User: One target residue stands out: a tryptophan in a helix, with a glycine just before it and a pair of histidines soon after. What are we working with?

Expert: The target is a hemerythrin-like domain-containing protein from an Acidobacteriota bacterium, and that tryptophan lies in the surface the binder covers. The binder is a minibinder built from three helices. All structures and outcomes here are computed; they are predicted shifts in binding, and nothing has been measured.

Target sequence: MELTWNSRYNTGIQIIDEQHQELFATVDKLRGSVQAGGDRDAIEGLLATLVHHSERHFATEESFMARYGYPDLPQHMAEHASMLTSLHELLGKFRESHHALALMVPTFMEGWLKHHISDGDFGFVTFLKSRDLA
Starting binder sequence: NKRIKRILFRIHRILFRIQRIYINRFLRIMLLAVDNGASEETIRRIIEIYQYGFNAIDDALDAVADAYMRVAAGDGDDDTDDDIFMRNYRRR

The tryptophan is the target's W112. In the starting model, the binder's I23 packs against it, along with the target's F108, G111 and H115. Helix 1 of the binder supplies most of the contacts, helix 2 lies over the target's L103, M104 and T107, and helix 3 reaches F122 and K129. The starting design is the first reference. A variant replaces it only if it is predicted to bind better.

User: Consider V34M+R44Q+F54L+N88S, with one edit in helix 1, two in helix 2 and one in helix 3. Does it raise, lower, or preserve binding to the target?

Expert: It lowers it, by prediction, so the reference stays. M34 keeps V34's contacts with the target's H98 and L101 and adds A100. The other positions give ground: Q44 has only a faint touch on L103 where R44 packed, and L54 loses F54's packing on T107. S88 makes only slight contact, as N88 did. The smaller L54 may fill less space, but the four edits can't be separated.

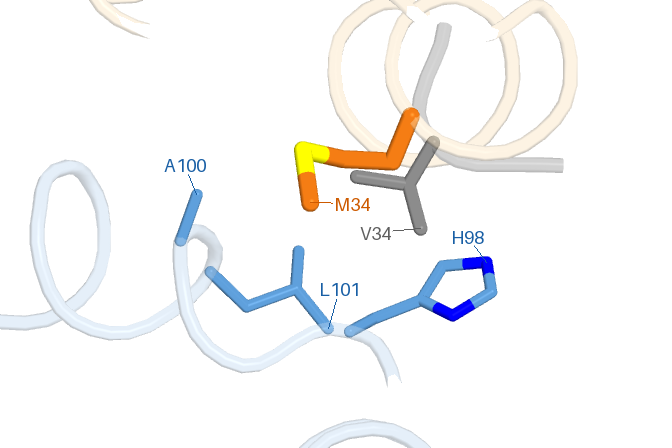
V34M, with the old side chain in gray, the new one in orange and the target's H98, A100 and L101 in blue. Each close-up shows one of several predicted models, with close polar atoms joined by dashes; the text follows the consensus of the predictions, so the two can differ.

User: If we make F16L+Q19I+I23T+M30R, all in helix 1, do we lose affinity?

Expert: Yes, predicted affinity falls a long way, and the reference stays. F16 packs on the target's H115, S118 and D119, Q19 on H115, I23 around W112, and M30 on M104. With all four replaced, the model finds no trustworthy placement for the binder, so the new side chains have no contacts to read. A likely factor is the loss of nonpolar character at 23 and 30, where T is polar and R is charged. No single edit can be blamed.

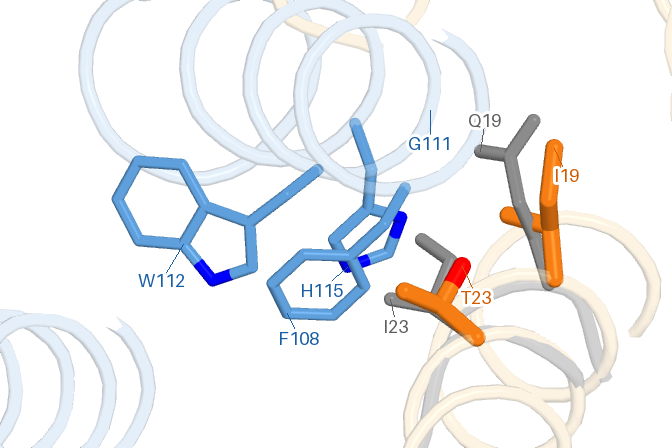
I23T and Q19I, laid onto the earlier design's pose, near the target's F108, G111, W112 and H115.

User: Say what R28Y+D35E+D78E+N88H does to the interaction with the target. It changes two helix 1 positions, one loop position and one in helix 3.

Expert: Nothing notable; the interaction is predicted to hold, and the reference is unchanged. D35 has a salt bridge with the target's K93 that E35 doesn't keep in this model. R28 and D78 had no steady contact, nor do their replacements, and N88 only grazed R8 before H88 lost even that. Most of these edits sit where little was at stake, which probably explains the small effect.

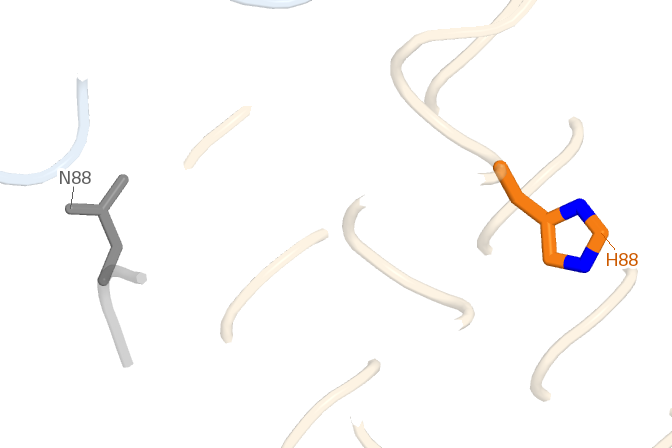
N88H, with the old binder laid onto the new pose and no target residue close enough to be drawn.

User: Can I order F16M+L61Q+I84E+N88R without worrying about losing binding? That's one edit each in helices 1 and 2, and two in helix 3.

Expert: Yes, binding should hold steady, according to the prediction, though the reference isn't replaced. M16 keeps F16's packing on the target's H115, S118 and D119, and its backbone adds a hydrogen bond to H115. E84 gains a salt bridge with K129, while D83 loses its own. R88 bonds to the backbone of N10 and packs on F122, but its positive charge lies close to K129's. L61 and Q61 both lack steady target contact. Gains and losses may roughly cancel.

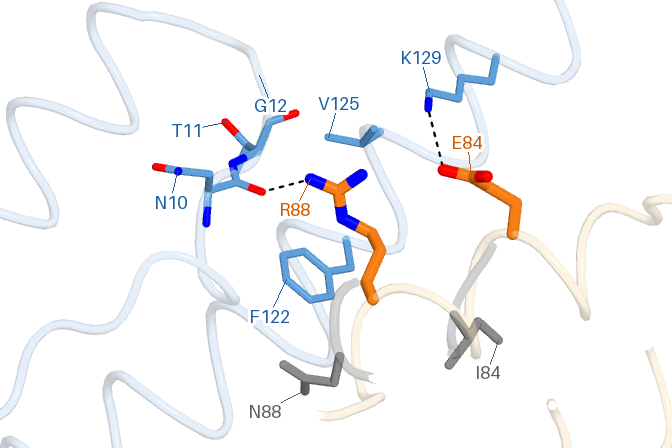
N88R and I84E, with the old binder laid onto the new pose, near the target's N10, T11, G12, F122, V125 and K129.

User: Consider L27T+R28V+E40Q+D83K, spread over all three helices. Does it raise, lower, or preserve binding?

Expert: It lowers it, in the model's estimate, and the reference stays. L27 packs on the target's L90 and F108; the smaller, more polar T27 keeps only F108. K83 gives up D83's salt bridge with K129, as expected when a negative charge facing a lysine turns positive. Q40 still packs on L103 as E40 did, and position 28 has no steady contact either way. The blame can't be divided among the edits.

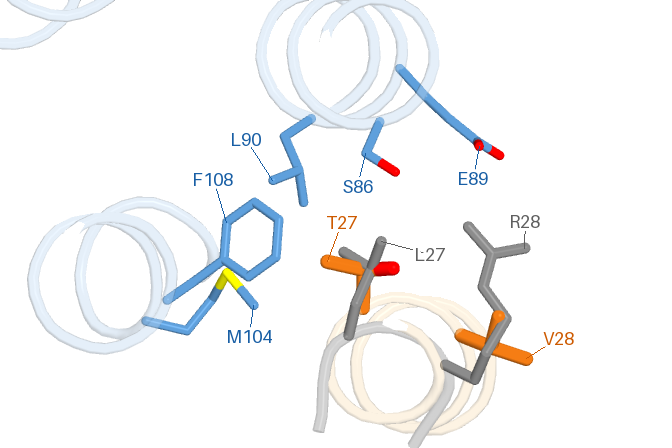
L27T and R28V, near the target's S86, E89, L90, M104 and F108.

User: If we make D81E alone, near the start of helix 3, do we lose affinity?

Expert: No, affinity is predicted to be kept, and the reference stays as it is. Neither D81 nor E81 makes steady contact with the target. The edit also preserves the negative charge, so there is little reason to expect a change.

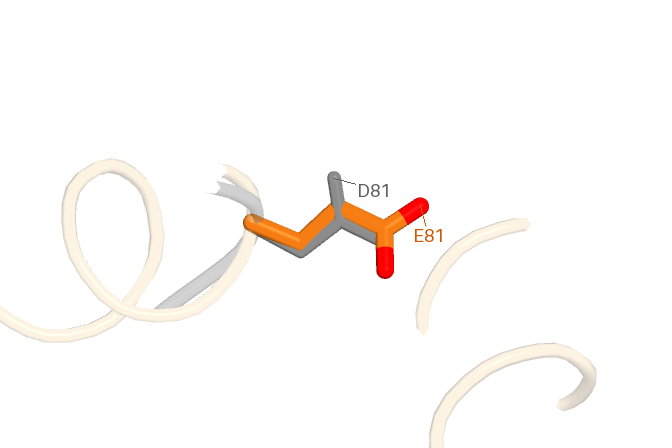
D81E, with no target residue close enough to be drawn.

User: Say what F16N+I23S+L31T+V34Y, all in helix 1, does to the interaction.

Expert: It loosens it, by prediction, so the reference stays. N16 loses F16's packing on the target's H115, S118 and D119, keeping only a backbone hydrogen bond to H115. S23 merely grazes F108 and W112, where I23 packed firmly. T31 loses L31's contacts with E89 and K93. Y34 gives up H98 but gains A100 and keeps L101. Three nonpolar side chains become small polar ones, a plausible shared cause.

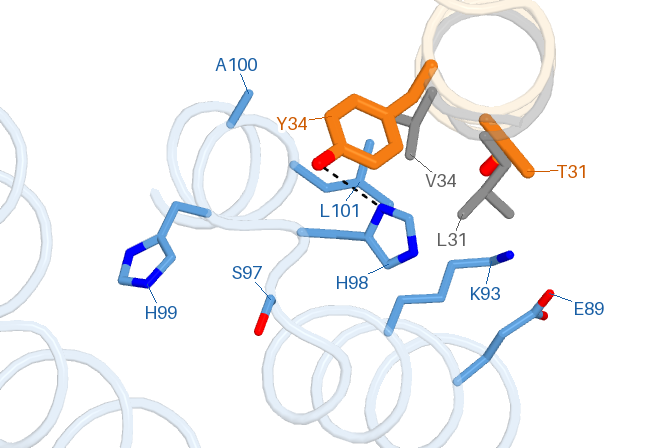
V34Y and L31T, near the target's E89, K93, S97, H98, H99, A100 and L101.

User: Can I order D35E+Q51E+F54Y+F85N without worrying about losing binding? The edits fall in helix 1, twice in helix 2, and in helix 3.

Expert: Yes, binding should improve, according to the prediction, and all four edits carry forward into a new reference. E35 keeps D35's salt bridge with the target's K93 and adds packing on H98. E51 keeps Q51's hydrogen bond to T107 and also packs there. Y54 trades F54's packing on T107 for contact with G111, including a hydrogen bond to its backbone. N85 packs on T126, where F85 had no steady contact. D83's salt bridge with K129 is lost, so the gain doesn't depend on it. The edits came together, and none earns the credit alone.

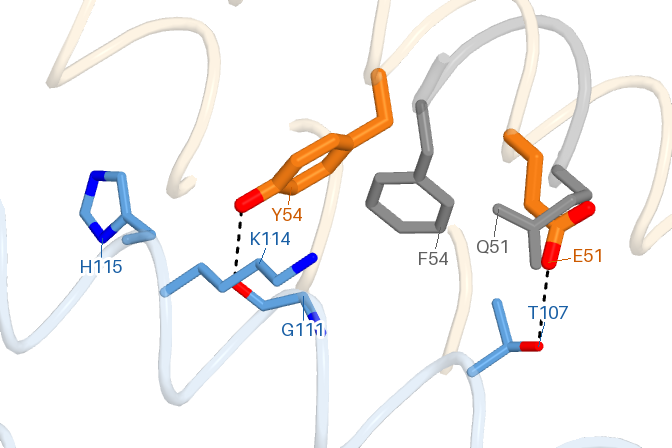
F54Y and Q51E, near the target's T107, G111, K114 and H115.

User: From that new reference, consider N88I in helix 3. Does it raise, lower, or preserve binding?

Expert: It raises it, by prediction, and I88 joins the reference. N88 packs on the target's F122 and hydrogen-bonds to T126 and K129. I88 gives up those bonds but packs on F122, V125, T126 and K129. Since this is the only edit, the predicted gain belongs to it. The likely reason is that a larger, nonpolar side chain suits F122 and V125 better.

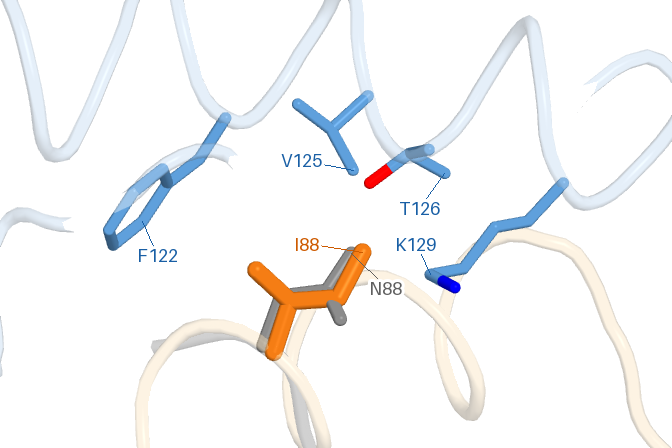
N88I, near the target's F122, V125, T126 and K129.

User: If we make F16L+L31Y+Y54Q+N85T, do we lose affinity? Two edits are in helix 1, one in helix 2 and one in helix 3.

Expert: Yes, predicted affinity falls sharply, and the N88I reference stays. L16 keeps packing on the target's D119 but not on H115 or S118, though its backbone bonds to H115. Y31 actually gains contacts, with E89 and L90. Q54 loses Y54's hydrogen bond to G111's backbone, and T85 loses N85's contacts with T126. L is smaller than F, which may explain the thinner packing at 16, but the drop belongs to the set.

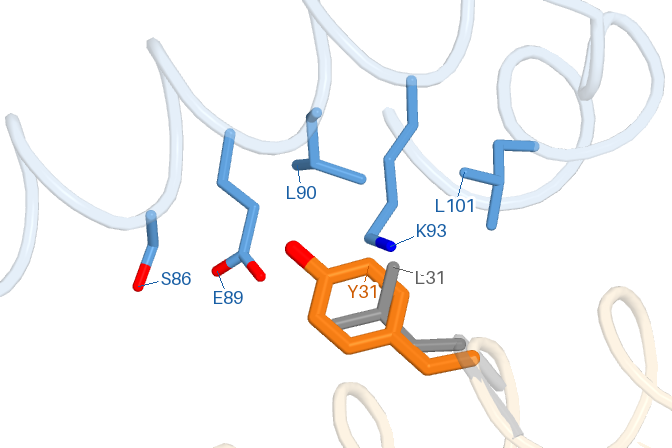
L31Y, near the target's S86, E89, L90, K93 and L101.

User: Say what Q19H+F26L+V34L+Y54F does to the interaction. Three of these are in helix 1 and one is in helix 2.

Expert: It loosens it greatly, in the model, and the reference stays. H19 and L34 keep the contacts of Q19 and V34. F26 packs on the target's M104, T107 and F108, whereas L26 holds only M104. F54 loses Y54's hydrogen bond but touches T107 as well as G111. The binder also shifts, and I23 loses W112 and H115. The smaller L26 is a reasonable suspect, though not an isolated one.

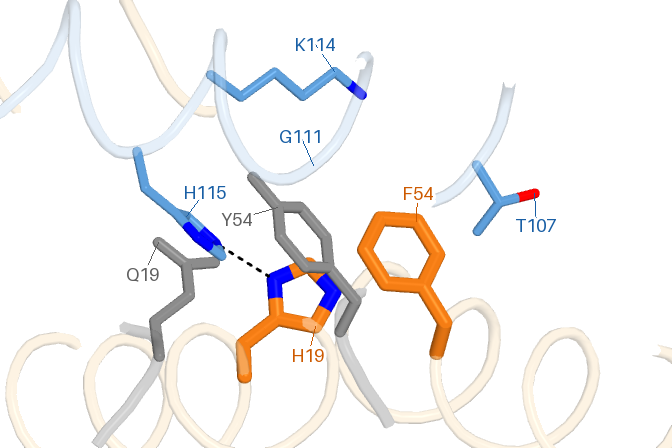
Y54F and Q19H, near the target's T107, G111, K114 and H115.

User: Can I order R20K+M30S+I43V+N85Y without worrying about losing binding? That's two edits in helix 1 and one in each of the others.

Expert: No, binding likely drops, on this prediction, and the reference stays. K20 gains a salt bridge with the target's E79 and still packs on H115. S30 and V43 keep touching M104 and L103, as M30 and I43 did. Y85, however, only brushes T126, where N85 packed and hydrogen-bonded. Trimming 30 and 43 may also leave less nonpolar surface buried, but the contacts don't settle which edit matters.

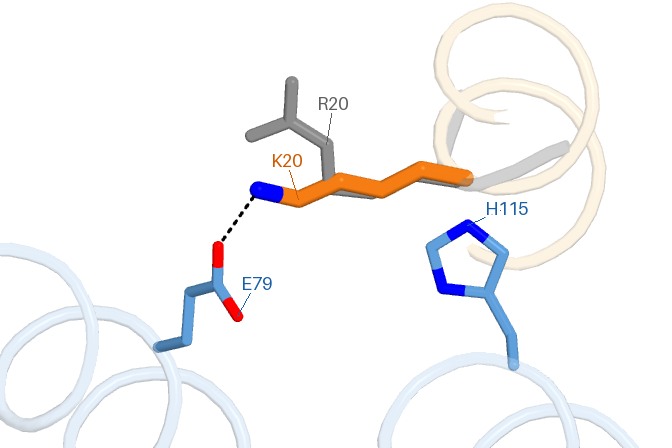
R20K, near the target's E79 and H115.

User: Consider E35Q alone, in helix 1. Does it raise, lower, or preserve binding?

Expert: It preserves it, as predicted, and the reference keeps E35. Q35 packs on the target's K93 and H98 just as E35 does, but without the negative charge the salt bridge with K93 is gone. That charge pair therefore seems to add little here.

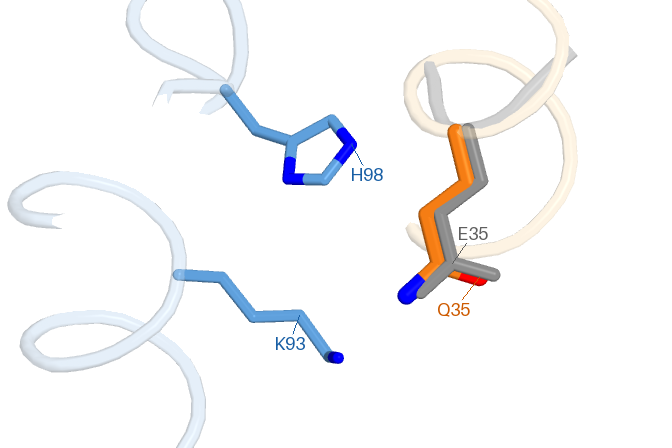
E35Q, near the target's K93 and H98.

User: If we make I84L alone, in helix 3, do we lose affinity?

Expert: No, affinity is predicted to be kept, and the reference keeps I84. L84 still packs on the target's T126 and S130, losing only I84's contact with K129. The two side chains are alike in size and both nonpolar, which fits the small effect.

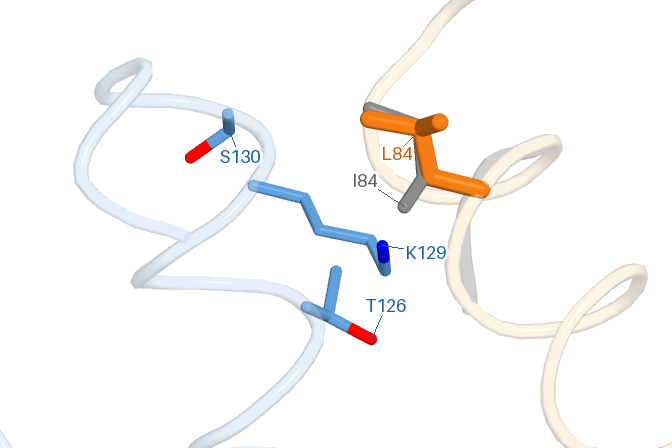
I84L, near the target's T126, K129 and S130.

User: Say what Y54T alone, in helix 2, does to the interaction.

Expert: Nothing notable; the interaction is predicted to hold, with the reference unchanged. Y54 packs on the target's G111 and hydrogen-bonds to its backbone, while T54 has no steady contact. I23 picks up packing on G111, which may make up for some of the loss. Y54 looks helpful in the model but not essential.

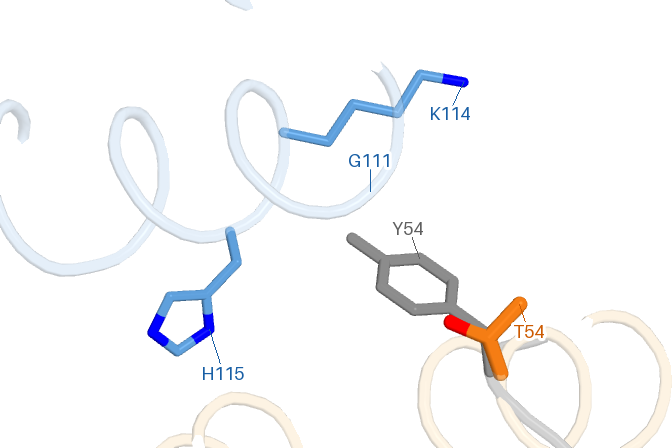
Y54T, near the target's G111, K114 and H115.

User: Can I order F16N+E40M+Y54S+I84Y without worrying about losing binding? Helix 2 takes two edits, and helices 1 and 3 one each.

Expert: No, binding likely drops, and by a large predicted margin, so the reference stays. N16 packs only on the target's H115, losing F16's contacts with S118 and D119. M40 gains A100 beside L103. S54 and Y84 have no steady contact, unlike Y54 and I84. Small, polar N16 is a plausible contributor, since losing Y54's contacts was tolerated in Y54T, but the set doesn't isolate it.

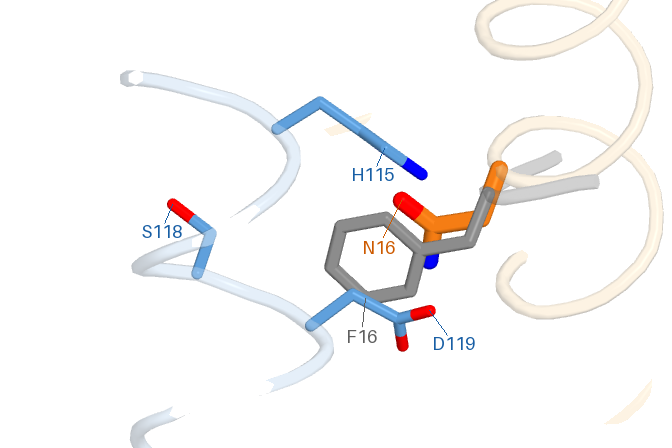
F16N, near the target's H115, S118 and D119.

User: Consider F26Y+L27I+I88V+R91I, with two edits in helix 1 and two in helix 3. Does it raise, lower, or preserve binding?

Expert: It lowers it greatly, by prediction, and the reference stays. Y26 keeps the target's M104 but loses F26's packing on T107 and F108. I27 swaps L90 for S86 and M104 while holding F108. V88 keeps only F122 of I88's four contacts, perhaps because it is smaller. I91 gains packing on Y9 and K114. The binder also shifts, and the harm can't be assigned to one edit.

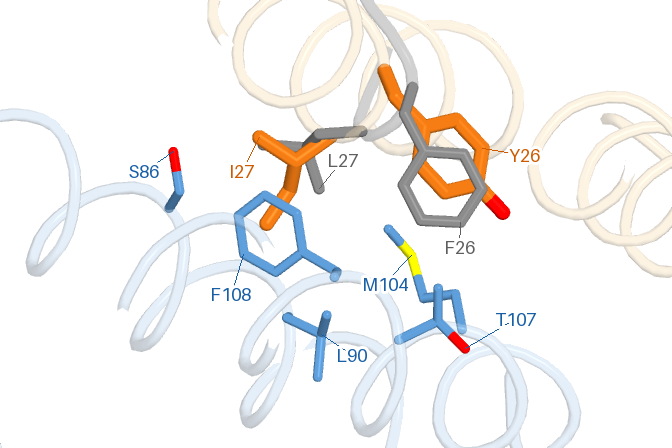
L27I and F26Y, near the target's S86, L90, M104, T107 and F108.

User: If we make F26D alone, in helix 1, do we lose affinity?

Expert: Yes, predicted affinity falls a long way, and the reference keeps F26. D26 barely reaches the target's M104 and loses T107 and F108 entirely. The binder shifts, and I23 comes away from W112. With only one edit, the loss is down to it: a small, charged side chain is probably a poor match for a spot lined by M104 and F108.

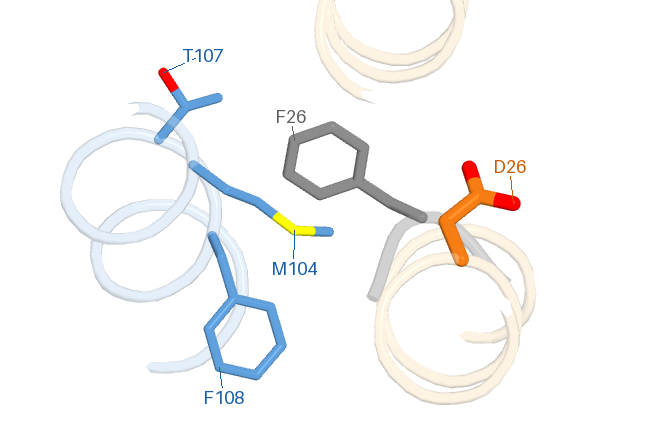
F26D, near the target's M104, T107 and F108.

User: Say what R28A alone, also in helix 1, does to the interaction.

Expert: Nothing notable; the interaction is predicted to hold, and the reference keeps R28. R28 forms a salt bridge with the target's E89, and A28 makes no steady contact. That charge pair, like the one at E35, appears to contribute little.

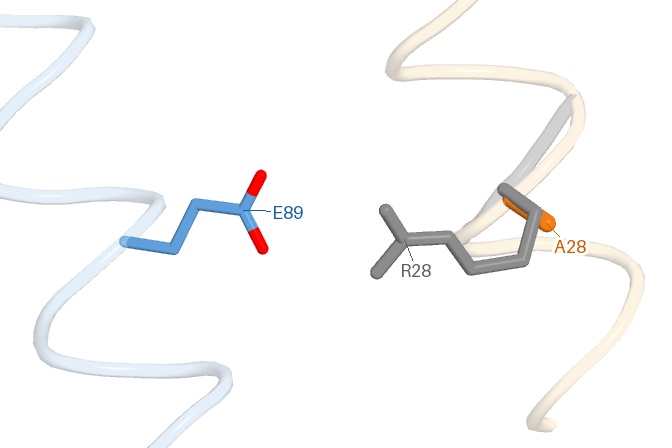
R28A, near the target's E89.

User: So which design is the best of these, and how does it differ from the start?

Expert: It is the reference set by N88I, carrying D35E, Q51E, F54Y, F85N and N88I. It is predicted to bind far better than the starting design.

Final binder sequence: NKRIKRILFRIHRILFRIQRIYINRFLRIMLLAVENGASEETIRRIIEIYEYGYNAIDDALDAVADAYMRVAAGDGDDDTDDDINMRIYRRR

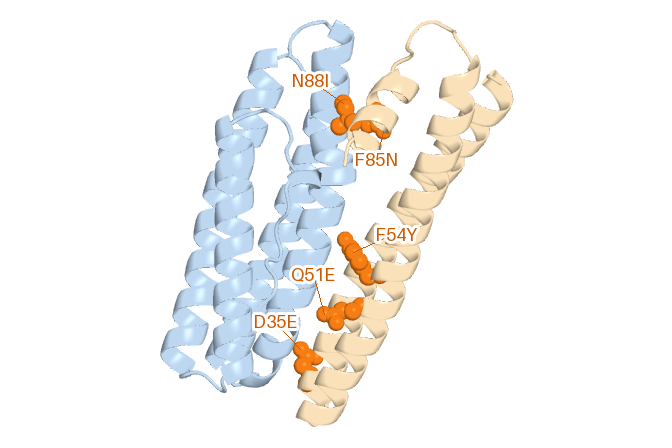
The whole final complex, with the target in pale blue, the binder in pale orange and the side chains that differ from the start as orange spheres.

User: What does this target want from a binder, then?

Expert: The predictions favor a nonpolar helix 1 across the target's M104, F108, W112 and H115. F26 has the clearest support: D26 alone is predicted to be very costly, and the sets containing L26 or Y26 also fall. Keep a large aromatic there. At 16, F is the safe choice; M held up in one set, while every set with L or N did worse. At 23, keep I, since the sets with T or S both fell, though always alongside other edits. L27 and M30 also look worth keeping nonpolar, on similarly shared evidence.

On helix 3, position 88 wants a bulky nonpolar side chain against F122 and V125. I88 is the one gain tied to a single edit. N85 suits T126 in the model, and the sets that replaced it with T or Y fell, but neither isolates it. On helix 2, I43 and I47 cover L103, with I47 and E51 also meeting T107; their separate worth is untested.

Other positions leave room to choose. E35Q, R28A, Y54T and I84L each hold predicted binding on their own, so those exact contacts seem dispensable one at a time. Whether they can all go together is unknown. What to avoid is a charge at 26 and, more tentatively, small polar side chains at 16 and 23. The predictions favor securing the nonpolar contacts first and treating salt bridges at the edge as optional.